Antibody Fv variants against an Actinomycetota toxin-antitoxin protein

The antibody Fv covers two helical stretches and their connecting loop on the target, a cytotoxic translational repressor of a toxin-antitoxin stability system from Actinomycetota. The first stretch is rich in charged side chains, while the second mixes small, basic and hydrophobic ones.

Target sequence: MTWELTFLPEARDDLRALDGSQRLRVMKALAKVQTNPLPASEGGYGKPLGNKRMSQLSGLMKVKLKKDGIRIVYKVERVEHAMRVVVIGLRCDDEVYREALKRRESHGL

Starting Fv: VH: QVQLVQSGAEVKKPGASVKVSCKASGYTFIDPVVHWVRQAPGQGLEWMGYINTETGKTKYNEKFRGKATMTSDTSASTAYMELSSLRSDDTAVYYCARDLDIFGAMAYWGQGTTVTVSS VL: DIVMTQSPSTLSASVGDRVTITCKASQDIDSFLAWYQQKPGKAPKLLISDATTLQSGVPSRFSGSGSGTEFTLTISSLQPDDFATYFCQQYYKAPATFGQGTKLEIK

Structure prediction before any mutation:
């Protein structure tokens, strides 16, 4: 049973801004997480956000490509059986998470 | 099948501006990015930049920053490129193109718009 | 910017010949390379993507090879319809860049 991988329009822009090697590594990482994007507490690969003072990150998950300095934020859409990529960024955690909150609000996630 | 139809040829004087259009028809792409490529007479191809017609996000080749302005009208499935402060060396054929996906090459090309700048 | 250098600039060959056009990138571009054919007065036509993937409707006499920095377009048996200018193009990173072109002239 395979989860569907989807992207916010802005996340597709983020991906296009990367170079080819970075794009491949992002897609390989997403393909792995796509096999079970649920939180680790539910047996998945997901690393939940929202354990800082910013509770608005609750429900979002992260993927970090440490060598590339790339952070990926996604949401699990359980009814649709999908993983929706919200942000792909080369910035520090705070900037990426702030962008994720902006996009979450604008898309009603 | 996808068709990209561009606006017609233009003859302009130095200092003028021109706006080239590129209308998509056929069926809807998943990736709404439109590239612009120029080809001066007898020369090779030069990527000018792209616009994401869904988000309005642009990426310019730095050579054309300030010269080219890319915009879009999503409701009309049309991308535009405006060239300002035209000079004779802006004489070229200007193509719009779309890739297969975010990892693809440019599979779909408009017919080209010839812009001639002369005194 | 990634510089794409094609050789030769002009190639004269006969119908039936095997011809090879080379494209070199100034840095490793993995396989993010396309080949285009352009006939006078026409838009470029995509022949090959991802260095080796033949596009639908392109004759099987066309093939692509290479990765990293060196790439080759081969026409196994040249036909009259193959008279054109050929361009390589990297899409590894912005700005996308093209080779200067190879004009293929049929003797």
């Amino acid at each position: 049973m395979t989860w569907e991988l989807t992207f916010l329009p802005e996340a597709r822009d983020d991906l296009r801004a990367l170079d080819g090697s970075q794009r491949l590594r992002v897609m390989k990482a997403l393909a792995k997480v796509q096999t079970n994007p649920l939180p680790a507490s539910e047996g998945g690969y997901g690393k939940p956000l929202g354990n800082k003072r910013m509770s608005q990150l609750s429900g979002l998950m992260k993927v970090k490509l440490k060598k590339d300095g790339i952070r990926i934020v996604y949401k699990v859409e359980r009814v649709e059986h999908a993983m929706r990529v919200v942000v792909i960024g080369l910035r520090c955690d705070d900037e990426v998470y702030r962008e994720a909150l902006k996009r979450r609000e604008s898309h009603g996630l | 099948q996808v068709q990209l139809v561009q606006s017609g040829a233009e003859v302009k004087k130095p200092g003028a501006s021109v706006k080239v259009s590129c209308k998509a028809s056929g069926y809807t792409f998943i990736d709404p990015v439109v590239h612009w490529v120029r080809q001066a007479p007898g020369q090779g191809l030069e990527w000018m930049g792209y616009i994401n017609t869904e988000t309005g996000k642009t990426k310019y080749n730095e050579k054309f920053r300030g010269k080219a302005t890319m915009t879009s009208d999503t409701s009309a499935s049309t991308a535009y490129m405006e060239l300002s402060s035209l000079r004779s060396d802006d004489t070229a054929v200007y193509y719009c193109a779309r890739d297969l996906d975010i990892f693809g090459a440019m599979a779909y090309w408009g017919q080209g718009t010839t812009v001639t700048v002369s005194s | 910017d990634i510089v794409m250098t094609q050789s030769p600039s002009t190639l004269s060959a006969s119908v039936g010949d095997r011809v090879t056009i080379t494209c070199k990138a100034s840095q490793d571009i993995d396989s993010f390379l396309a080949w285009y054919q352009q006939k006078p007065g026409k838009a470029p036509k995509l022949l090959i993507s991802d260095a080796t993937t033949l596009q639908s409707g392109v004759p099987s006499r066309f093939s692509g090879s290479g990765s990293g920095t060196e790439f080759t377009l081969t026409i196994s048996s040249l036909q009259p319809d193959d008279f054109a200018t050929y361009f390589c193009q990297q899409y590894y990173k912005a700005p996308a860049t093209f080779g200067q072109g190879t004009k293929l002239e049929i003797k």

All structures and binding outcomes here are computed predictions, with no experimental measurements behind them. Numbering is sequential along each chain and follows no antibody convention.

In the starting model, heavy Asp31, Val33, Tyr50, Asp99 and Ile102 surround target Arg16. CDR-H2 meets target Pro9, Arg12 and Asp13, and the light chain covers target residues from Asp19 to Leu24. Each variant is made from and compared with the baseline, the best design up to that point.

1. Heavy Ile102Val is predicted to leave binding about unchanged, and the baseline stands. The shorter CDR-H3 side chain still lies against target Leu15 and Arg16 and adds target Arg12, while light Tyr92 loses its packing with target Ser21. Either branched hydrophobic residue appears to fit.

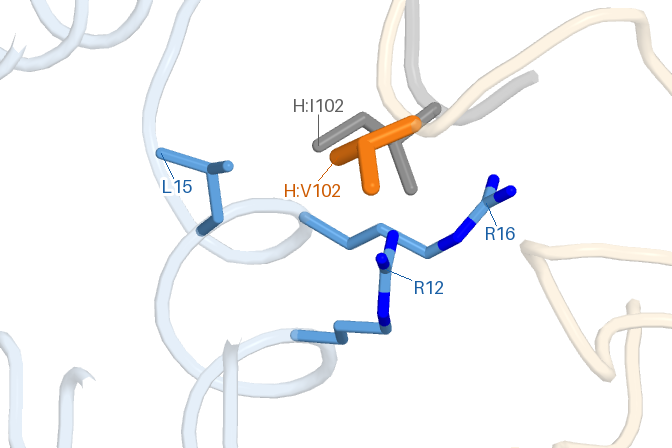
Heavy Ile102Val, with the old side chain in gray, the new one in orange, and target Arg12, Leu15 and Arg16 in blue. Only one of the repeated predictions is pictured each time, with dashes for its possible hydrogen bonds; a bond that most other predictions lack is treated as absent in the text.

2. Heavy Asn52Asp/light Asp30Leu is predicted to strengthen binding and becomes the baseline. In CDR-H2, heavy residue 52 trades a hydrogen bond to target Asp13 for a salt bridge to target Arg16, which heavy Asp99 loses. Its new negative charge also sits close to that of target Asp13. In CDR-L1, light residue 30 only grazes target Ser21 and Leu24 before and after. Neither mutation can be credited alone.

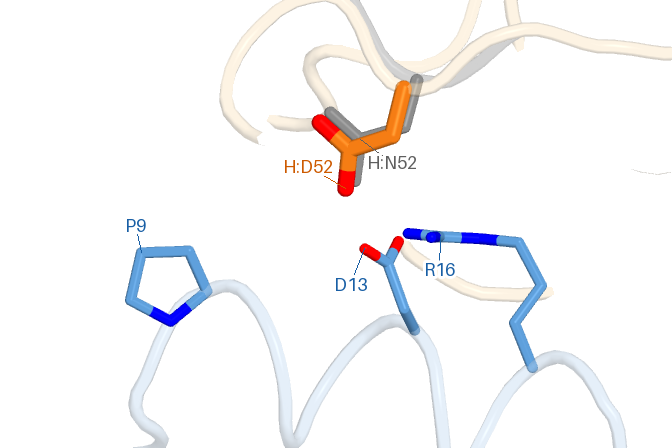
Heavy Asn52Asp with target Pro9, Asp13 and Arg16.

3. Heavy Tyr50Asp is predicted to weaken binding greatly and is dropped. The CDR-H2 tyrosine rests against target Arg16, whereas the variant cannot be placed reliably on the target. An aromatic ring offers arginine a broad surface, and a short carboxylate is apparently no substitute despite its complementary charge.

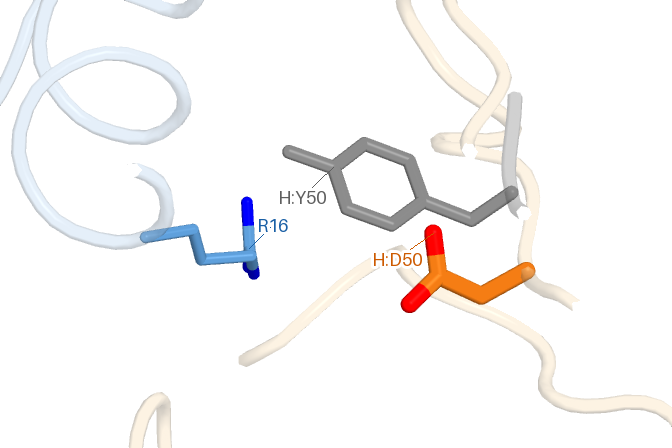
Heavy Tyr50Asp with target Arg16.

4. Heavy Asp52Lys/light Leu30Asn underperforms in silico by a wide margin and is not kept. Heavy residue 52 switches its salt bridge from target Arg16 to target Asp13, and light residue 30 remains peripheral. Heavy Asp99 regains target Arg16 and heavy Asp31 meets target Arg12, but heavy Thr55 loses its hydrogen bond to target Asp13 and its packing against target Pro9 and Glu10. The long lysine may displace this neighbor, although its effect is not isolated.

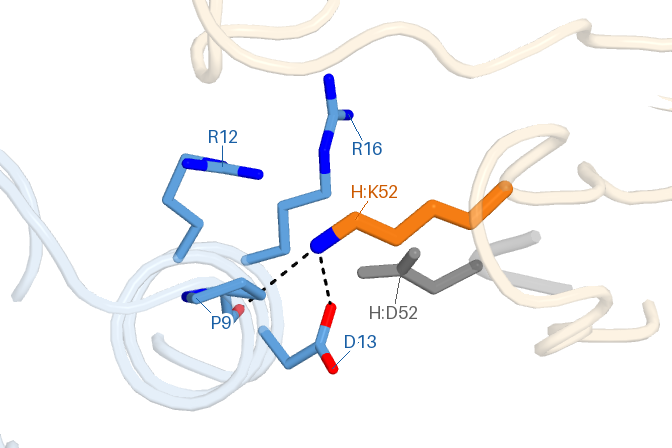
Heavy Asp52Lys with target Pro9, Arg12, Asp13 and Arg16.

5. Heavy Tyr50Arg/light Phe32Leu is computed to be highly unfavorable, so the baseline stays. It removes the heavy-chain ring beside target Arg16 and the CDR-L1 ring over target Gly20 and Leu24. No dependable bound arrangement emerges. Lost aromatic packing and repulsion between arginines are plausible causes that cannot be separated here.

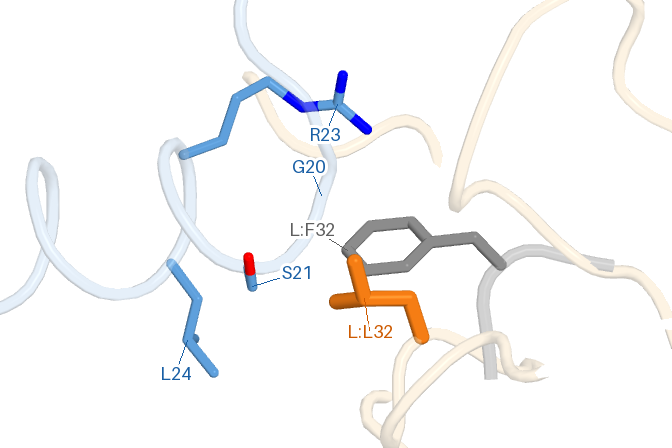
Light Phe32Leu with target Gly20, Ser21, Arg23 and Leu24.

6. Heavy Asp99Gln is predicted to bind more tightly and is carried forward. In the baseline, this CDR-H3 aspartate has no persistent target contact, and glutamine only brushes target Arg16. Heavy Phe103 shifts its packing from target Arg16 to target Met27. Removing a charge with no target partner may help the loop settle, but the direct contacts explain little.

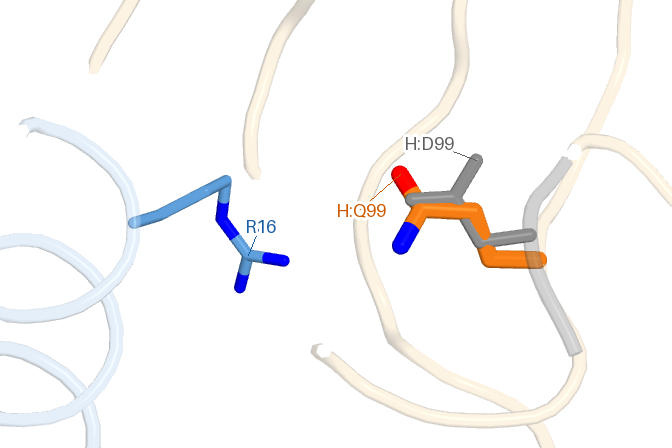
Heavy Asp99Gln with target Arg16.

7. Heavy Tyr50Gly/light Leu30Gln is predicted to be severely damaging and is set aside. Glycine gives up the packing with target Arg16, while the glutamine settles against target Ser21. Heavy Asp52, Glu54 and Thr55 lose packing with target Asp13, Pro9 and Glu10, respectively. A new salt bridge from heavy Lys57 to target Asp13 and a hydrogen bond from light Tyr92 to target Asp19 do not compensate. Given variant 3, the missing ring is the likelier cause.

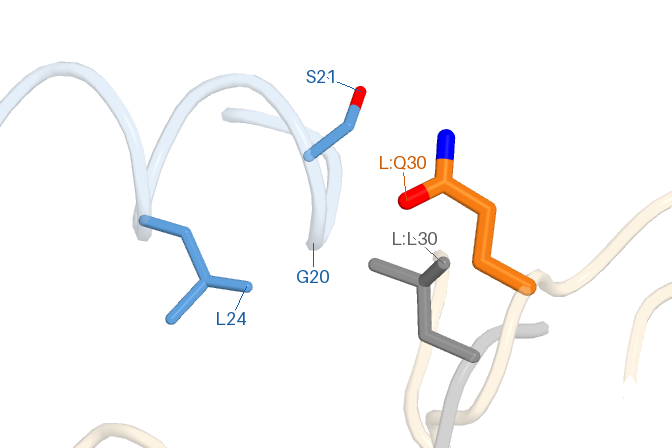
Light Leu30Gln with target Gly20, Ser21 and Leu24.

8. Heavy Asp52Ser outperforms the baseline in silico and replaces it. By this stage the aspartate presses against the like-charged target Asp13 and no longer forms a salt bridge with target Arg16. Serine makes only glancing contact with either, so the benefit probably comes from relieving repulsion without adding bulk.

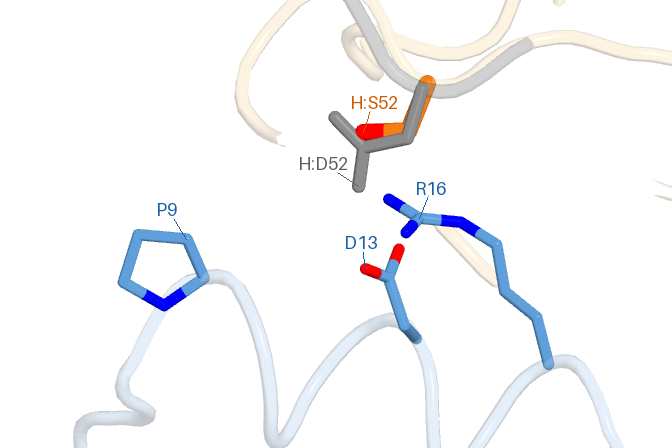
Heavy Asp52Ser with target Pro9, Asp13 and Arg16.

9. Heavy Asp31Gly/light Lys93Thr is predicted to bind more weakly and is not adopted. CDR-H1 loses its salt bridge to target Arg16, and heavy Ile102 stops packing against that arginine. In CDR-L3, threonine scarcely reaches target Asp19, against which the lysine lies. Either mutation could account for the decline.

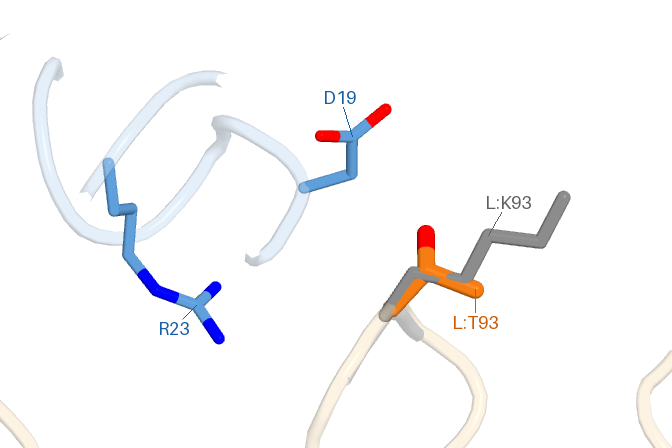
Light Lys93Thr with target Asp19 and Arg23.

10. Light Tyr91Phe/Tyr92Asn is computed to be unfavorable and is discarded. In CDR-L3, light residue 91 keeps its backbone hydrogen bond to target Arg23. Light Asn92 retains the backbone pairing with target Gly20 and adds a side-chain bond to that backbone. However, it lacks the tyrosine's hydrogen bonds to target Asp19 and Ser21 and its packing across that stretch, which suggests that light residue 92 is the costlier change.

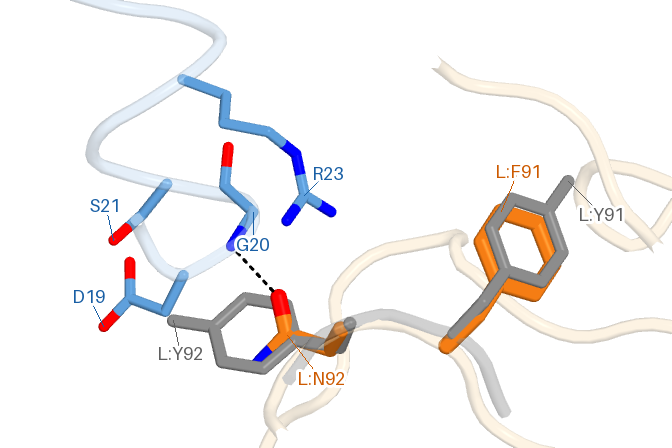
Light Tyr91Phe/Tyr92Asn with target Asp19, Gly20, Ser21 and Arg23.

11. Heavy Pro32Ile underperforms in silico, and proline is retained. Both residues only skim target Arg16, so the contacts do not explain the result. Proline may shape CDR-H1 so that its neighbors, heavy Asp31 and Val33, face the arginine.

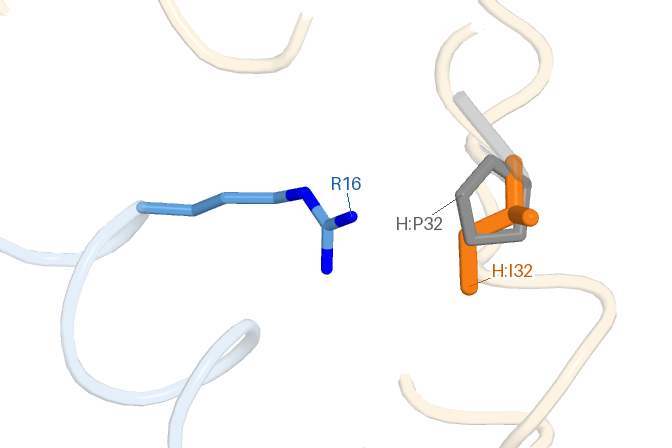
Heavy Pro32Ile with target Arg16.

12. Light Phe32Arg is predicted to weaken binding and is not kept. Packing against target Gly20 and Leu24 gives way to a positive charge near target Arg23. Glycine leaves room for a flat ring to approach the helix, and arginine probably both forfeits that fit and introduces repulsion.

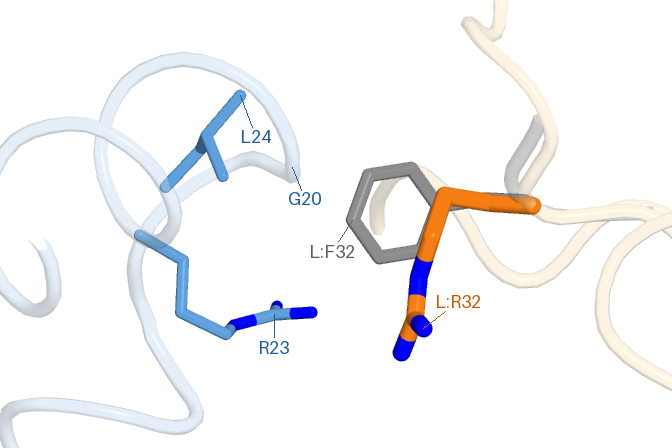
Light Phe32Arg with target Gly20, Arg23 and Leu24.

13. Heavy Phe103Gln is predicted to be tolerated, with little change in binding, and the baseline keeps phenylalanine. The CDR-H3 ring contacts target Leu15, Arg23 and Met27, whereas glutamine lies along target Arg23 and hydrogen-bonds to it. The polar bond seems to offset the lost hydrophobic contact.

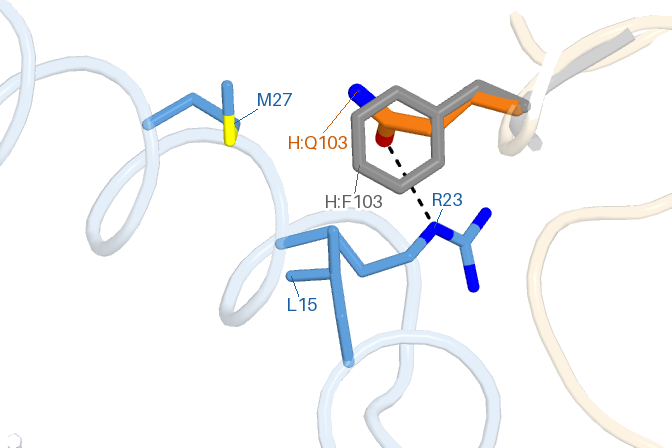
Heavy Phe103Gln with target Leu15, Arg23 and Met27.

14. Heavy Glu54Phe is predicted to be damaging and is dropped. This CDR-H2 position still meets target Pro9 but loses its salt bridge to target Arg12. Heavy Ser52 gains a hydrogen bond to target Asp13, which apparently does not make up for the charge pair.

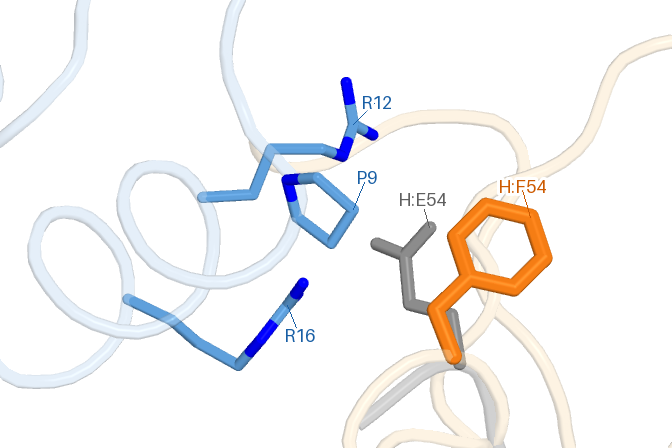
Heavy Glu54Phe with target Pro9, Arg12 and Arg16.

15. Heavy Val33Asp is predicted to bind far more weakly, leaving the baseline unchanged. The CDR-H1 valine sits against target Arg16, while the variant yields no trustworthy model of the complex. Burying a carboxylate here may cost more in lost hydration than the nearby arginine can repay.

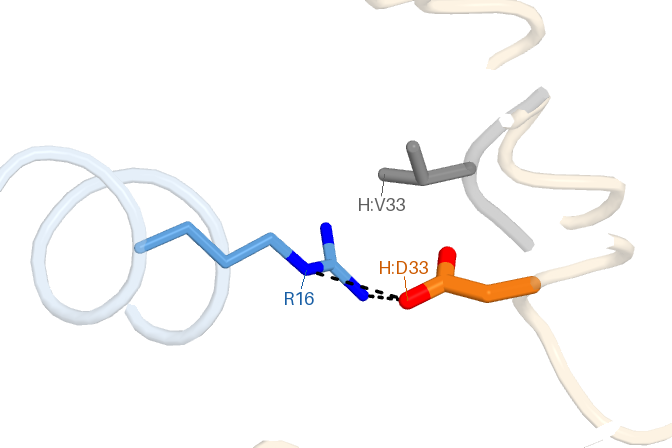
Heavy Val33Asp with target Arg16.

The best design overall is variant 8, which carries heavy Asn52Ser/Asp99Gln and light Asp30Leu relative to the start. It is predicted to bind far more tightly than the starting Fv, and its interface is modelled with confidence.

Final Fv: VH: QVQLVQSGAEVKKPGASVKVSCKASGYTFIDPVVHWVRQAPGQGLEWMGYISTETGKTKYNEKFRGKATMTSDTSASTAYMELSSLRSDDTAVYYCARQLDIFGAMAYWGQGTTVTVSS VL: DIVMTQSPSTLSASVGDRVTITCKASQDILSFLAWYQQKPGKAPKLLISDATTLQSGVPSRFSGSGSGTEFTLTISSLQPDDFATYFCQQYYKAPATFGQGTKLEIK

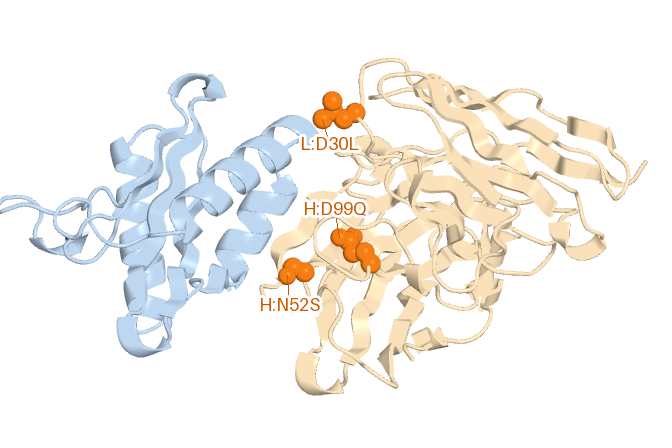
The final complex, with the target in pale blue, the Fv in pale orange and the side chains that differ from the start as orange spheres.

Against this target, the predictions favor enclosing target Arg16 with an aromatic ring at heavy 50, a small hydrophobic side chain at heavy 33, isoleucine or valine at heavy 102 and probably an acid at heavy 31. They also favor glutamate at heavy 54 for target Arg12, and phenylalanine at light 32 over target Gly20 and Leu24. Tyrosine at light 92 appears to suit target Asp19 through Ser21, though that evidence comes from a double mutation.

Around these contacts, the predictions prefer proline at heavy 32, and neutral serine and glutamine to aspartate at heavy 52 and 99, respectively. Heavy 103 accepts phenylalanine or glutamine, and the contribution of light Leu30 remains unresolved. The predictions argue against placing like charges beside target Asp13 or Arg23 and, most strongly, against replacing heavy Tyr50 or Val33 with an acid, however attractive the charge of target Arg16 may seem.